Nanobody replacements against a mosquito sulfur carrier protein

A tyrosine on a loop stands out in the binding site on the molybdopterin synthase sulfur carrier subunit of Anopheles gambiae. It shares the site with a hydrophobic patch, several charged side chains and a tail ending in two glycines. All structures and binding effects described here are computed, and none is measured.

Target sequence: MSNTDSVRVKLLFFAKSRELAGVSGTDDFLVPHAEIKCSELLDLICNRYNLSIIRNNVILAHNEQYCADLSETIRIRNGDELAVIPPISGG

Starting nanobody: QLQLVESGGGLVQAGGSMRLSCAASGFFGILEMGWHRQAPGKQRELVAKILQDYIVYDDSVKGRFTISRDNTKNTVYLQMNSLKVEDTAVYYCAAYALRGVTVEQYWGQGTQVTVSS

Predicted structure:
Amino acid sequence: MSNTDSVRVKLLFFAKSRELAGVSGTDDFLVPHAEIKCSELLDLICNRYNLSIIRNNVILAHNEQYCADLSETIRIRNGDELAVIPPISGG
Amino acid sequence: QLQLVESGGGLVQAGGSMRLSCAASGFFGILEMGWHRQAPGKQRELVAKILQDYIVYDDSVKGRFTISRDNTKNTVYLQMNSLKVEDTAVYYCAAYALRGVTVEQYWGQGTQVTVSS
Repeated sequence: MSNTDSVRVKLLFFAKSRELAGVSGTDDFLVPHAEIKCSELLDLICNRYNLSIIRNNVILAHNEQYCADLSETIRIRNGDELAVIPPISGG
Repeated sequence: QLQLVESGGGLVQAGGSMRLSCAASGFFGILEMGWHRQAPGKQRELVAKILQDYIVYDDSVKGRFTISRDNTKNTVYLQMNSLKVEDTAVYYCAAYALRGVTVEQYWGQGTQVTVSS
């Protein structure tokens, strides 16, 4: 018997990521494992929403906490919120 | 490298209004900006933050304070209306921004807001 630990989360997109995804977000995105590396999670999102061309120019946030180190593993629960955020450049 | 400069603080009577400004310079990439405050003898606490069109307010200021951002000037504003004596604090501009491959939080030096009864 598989006792899958997949979870369903909300996604938010901003600026260029919103433009490329074609939506501002979704309330129902399937994450295949509740404990997942930030890099793998970002790859899943980018592959699903055509964001591969900006993959290295966006920051992933989980429940308003930035994934500063993409090798970090995080625990995700149903109903959590993820955000894909291109930083605003300037000076 | 990132510098945050607050302006607009001062003395105001209760019920009055005040607008704070924070200009960011010398930055590589900003994710969010916001305002915190520290009253005498208290811990620094969030007042409001803005990430593009996503805004969060502390419950104590909802309906009275408005945060906004001018991305062309990389400036964040805090419009404070219906001020109360308990809003008296040093107000600090804060930002999360990139430093190389990491996300770090940066602080301004603060501006005093004093609300007199």

Numbering runs sequentially along each chain, with no antibody scheme. Each round compares one replacement in the binder with the baseline, the best design so far.

In CDR1, Gly29 grazes the target's Pro87 and Ile88. What does G29S do?

Result: The prediction is about level, and glycine stays. Ser29 hydrogen-bonds to target Ser89 and binder Phe28 engages target Gly90, but lost contacts with target Ile85 and Glu64 may offset these gains.

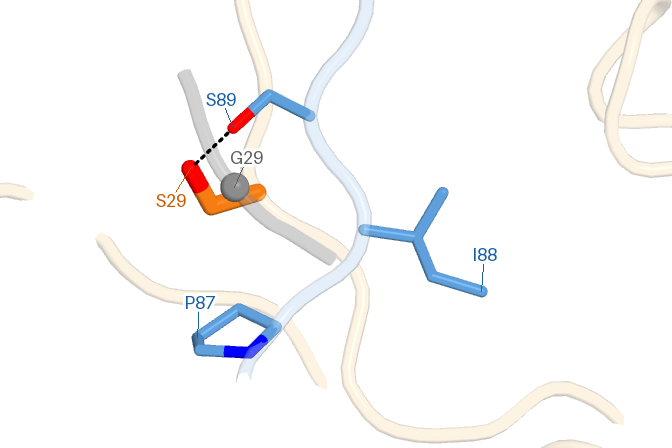
G29S beside target Pro87, Ile88 and Ser89, with the old residue gray, the new one orange and the target's blue. These views use one predicted model apiece and draw its polar contacts as dashes; a bond that most other predictions lack is treated as absent in the text.

Leu31 in CDR1 nestles among the target's Ile59, Tyr66, Ile85 and Pro87. How does L31M compare?

Result: Expected binding is about the same, so leucine remains. The variant cannot be placed reliably, though methionine plausibly suits the same hydrophobic patch.

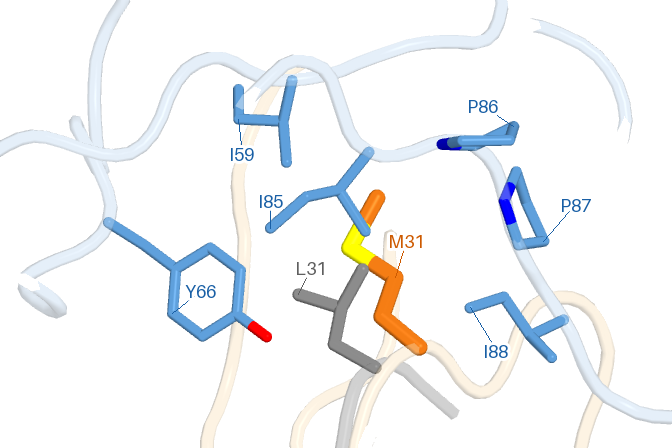
L31M with target Ile59, Tyr66, Ile85 and Pro87.

Tyr54 in CDR2 lies against the target's Phe14 and Glu64, hydrogen-bonding to the latter. What follows from Y54H?

Result: It comes out behind in the prediction and is dropped. Its geometry is uncertain, but the smaller histidine may struggle to reach both partners.

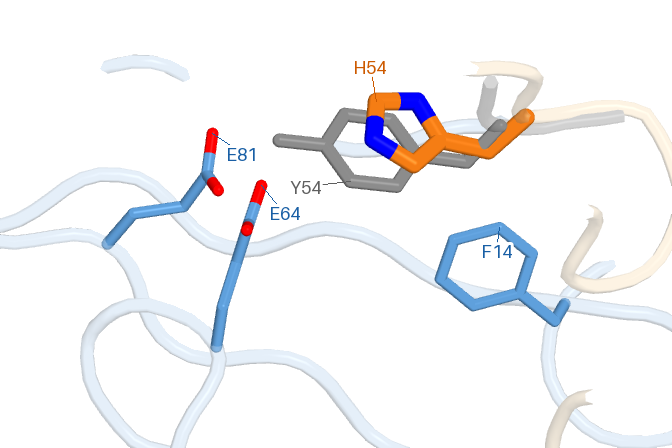
Y54H with target Phe14, Glu64 and Glu81.

Leu98 in CDR3 rests on the target's Ile59 and Pro87. How does L98W fare?

Result: A weaker binder is expected, so leucine stays. No dependable structure shows why, though tryptophan may be too bulky here.

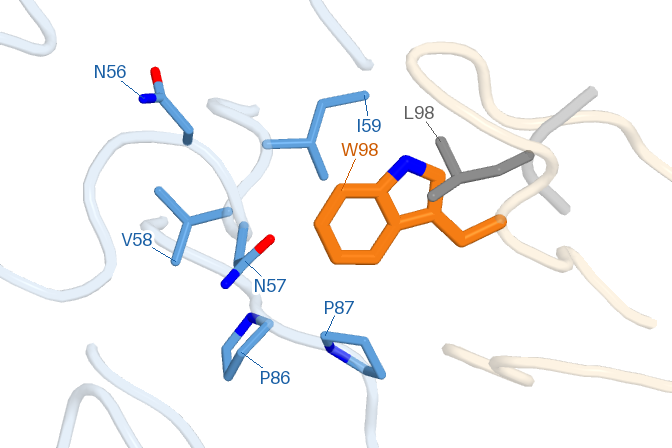
L98W with target Asn56 through Ile59, Pro86 and Pro87.

Thr102 in CDR3 only brushes the target's Ala68. What happens with T102M?

Result: The prediction probably puts it behind, and threonine is retained. With the new arrangement unresolved, the contacts offer no explanation.

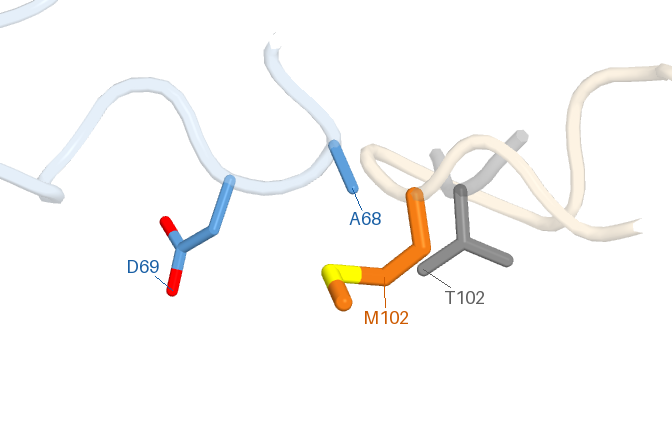
T102M with target Ala68 and Asp69.

Gln52 in CDR2 leans on the target's Phe14 and hydrogen-bonds to the backbone of its Ala15 and Pro86. Where does Q52L land?

Result: It falls behind in the prediction and is set aside. The modelled placement is unreliable, but leucine's side chain cannot form hydrogen bonds, a likely cost.

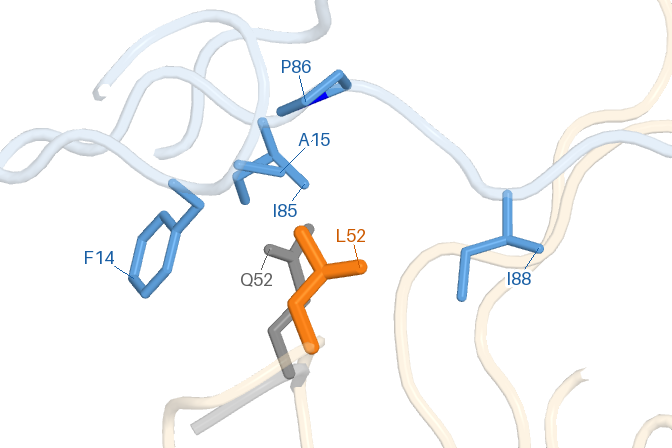
Q52L with target Phe14, Ala15 and Pro86.

Val56 in CDR2 scarcely reaches the target's Glu64. What does V56K do?

Result: The variant is expected to be a stronger binder and becomes the baseline. Lys56 forms a salt bridge with target Glu64, suggesting that its length and positive charge suit this acidic spot.

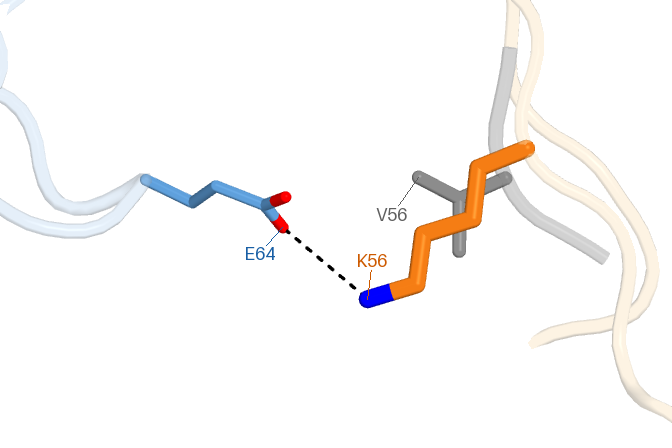
V56K with target Glu64.

Tyr96 in CDR3 sits against the target's Tyr66. How does Y96W compare?

Result: Predicted binding is weaker, so tyrosine stays. Trp96 still meets target Tyr66, but despite some gains elsewhere, binder Leu31 loses target Ile85 and binder Gln52 loses target Phe14 and Ala15. The larger ring may shift the interface.

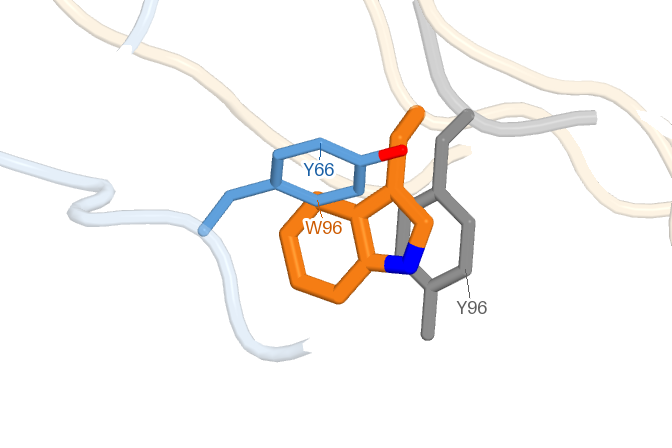
Y96W with target Tyr66.

Binder Gly29 still skims the target's Pro87 and Ile88. What does G29S do alongside Lys56?

Result: Here it comes out behind in the prediction and is discarded. Ser29 again hydrogen-bonds to target Ser89, while binder Phe28 engages target Gly90 and binder Phe27 moves from there to Gly91. This rearrangement along the tail may cost more than it returns.

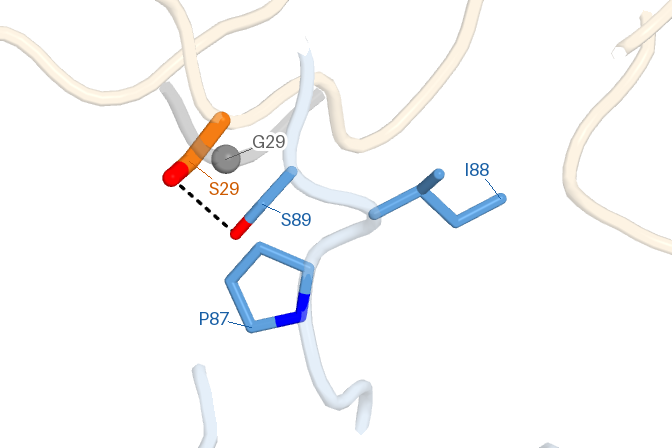
G29S with target Pro87, Ile88 and Ser89.

Phe28 in CDR1 makes only glancing contact with the target's Ser89 and Gly90. How does F28D fare?

Result: It comes out ahead in the prediction and joins V56K in the baseline. Asp28 merely brushes target Gly90. Binder Leu51 gains contact with target Tyr66, while binder Gln52 loses its bond to target Ala15 and binder Tyr54 leaves target Phe14. These contacts do not explain the gain, though aspartate may suit a largely exposed position better.

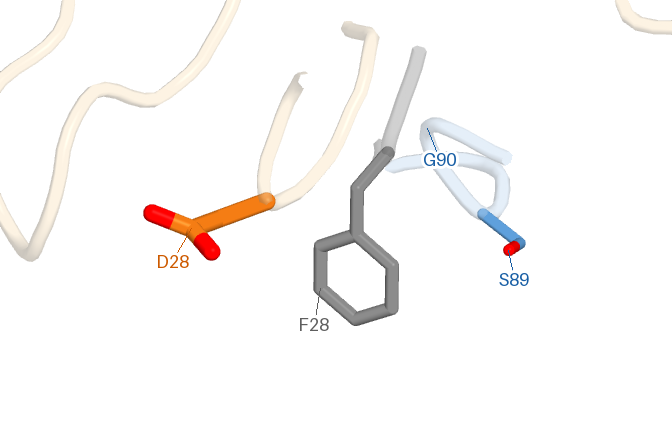
F28D with target Ser89 and Gly90.

Binder Gly29, now beside Asp28, lightly touches the target from Pro87 to Gly90. What follows from G29S in this setting?

Result: A weaker binder is expected, and glycine is kept. Ser29 touches the tail just as lightly. Its neighbours gain backbone hydrogen bonds, but framework Asn74 loses its bond to target Ser89, and some packing on target Ile85 and Phe14 disappears. Glycine's backbone freedom may be worth at least as much as anything serine adds.

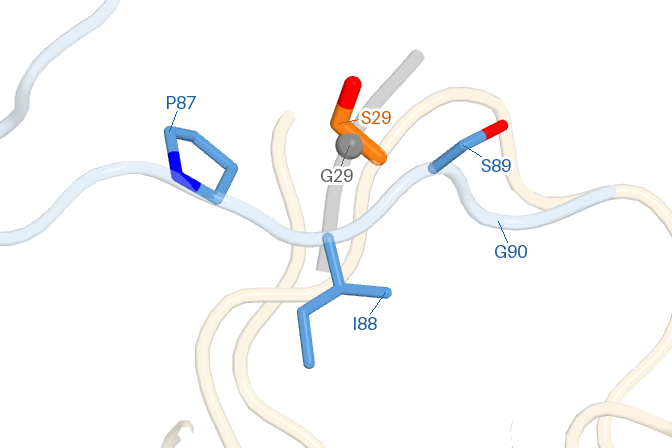
G29S with target Pro87 through Gly90.

Val101 in CDR3 hardly contacts the target's Ala68. What happens with V101G?

Result: The prediction is essentially unchanged, as is the baseline. Gly101 is equally peripheral, so this side chain probably contributes little.

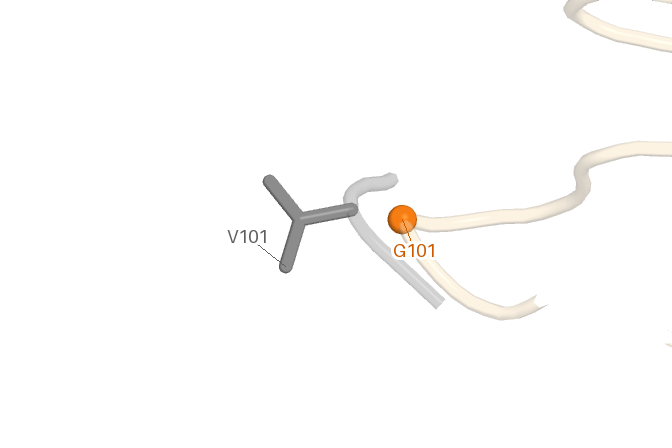
V101G, with no target residue close enough to draw.

Binder Tyr96 still rests against the target's Tyr66. Where does Y96M land?

Result: The designs are roughly tied in the prediction, and tyrosine stays. Met96 keeps the contact with target Tyr66. Taken with Y96W, this suggests that fit matters more here than an aromatic ring.

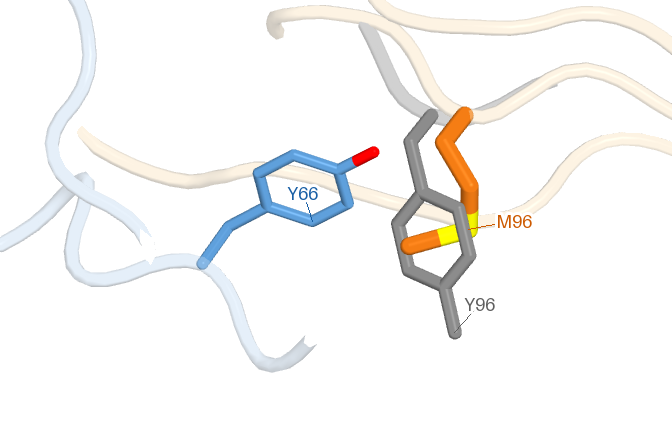
Y96M with target Tyr66.

Asp53 in CDR2 forms a salt bridge with Arg18 on a target helix. How does D53Q compare?

Result: It is expected to be a far weaker binder, so aspartate remains. No trustworthy structure emerges, but neutral glutamine cannot preserve the charge pair, which likely explains the drop.

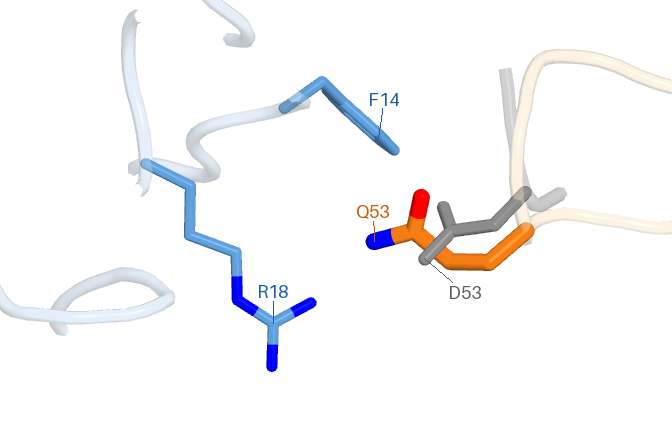
D53Q with target Phe14 and Arg18.

Binder Gln52 now lies against the target's Phe14 and Ile88 and hydrogen-bonds to its Pro86 backbone. What does Q52Y do?

Result: It comes out far ahead in the prediction and becomes the baseline. Tyr52 keeps those contacts and adds packing against target Ala15. Binder Tyr54 regains target Phe14, while binder Leu51 leaves target Tyr66. Tyrosine probably helps by offering a broad ring together with the hydrogen bond donor that leucine's side chain lacks.

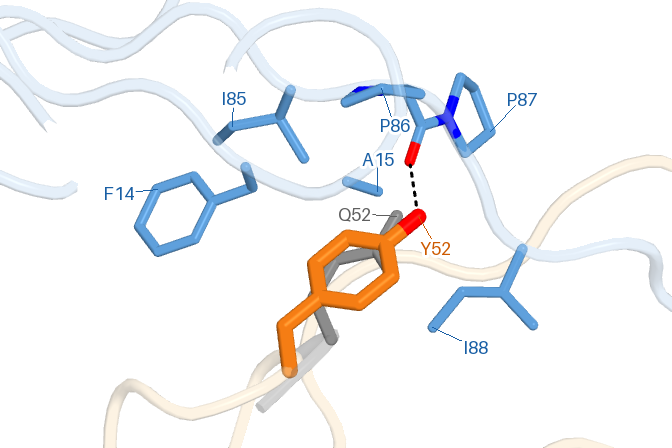
Q52Y with target Phe14, Ala15, Pro86 and Ile88.

The best design overall carries F28D, Q52Y and V56K. Its interface is confidently modelled, and it is expected to be a far stronger binder than the start.

Final nanobody: QLQLVESGGGLVQAGGSMRLSCAASGFDGILEMGWHRQAPGKQRELVAKILYDYIKYDDSVKGRFTISRDNTKNTVYLQMNSLKVEDTAVYYCAAYALRGVTVEQYWGQGTQVTVSS

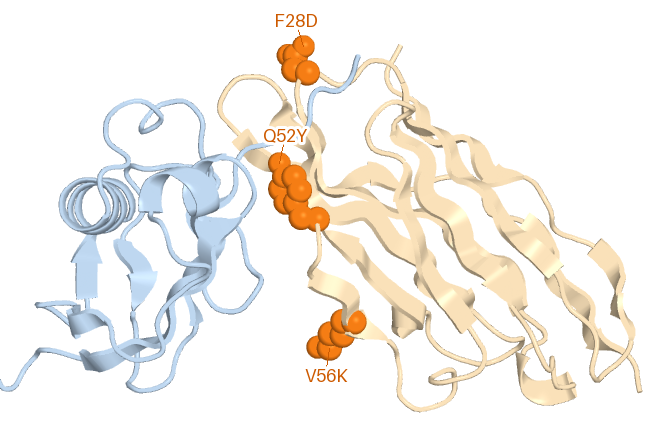
The final complex, with the target pale blue, the binder pale orange and the side chains that differ from the start as orange spheres.

Against this target, the predictions favor a CDR2 that matches both charge and shape: aspartate at 53 for target Arg18, lysines at 49 and 56 for target Glu64, and tyrosines at 52 and 54 that cover target Phe14 while hydrogen-bonding nearby. The binder's hydrophobic Leu31, Leu98 and Val103 cover the patch around target Ile59, Tyr66 and Pro87. Target Tyr66 also meets binder Glu32 and position 96, where tyrosine and methionine serve about equally. The target's tail is held by the binder's Ile30 backbone and framework Asn71 and Asn74, with aspartate favored at 28 and glycine at 29.

The predictions argue against tryptophan at binder positions 96 and 98, leucine at 52, histidine at 54, serine at 29 and, most strongly, trading the charge at 53 for neutral glutamine.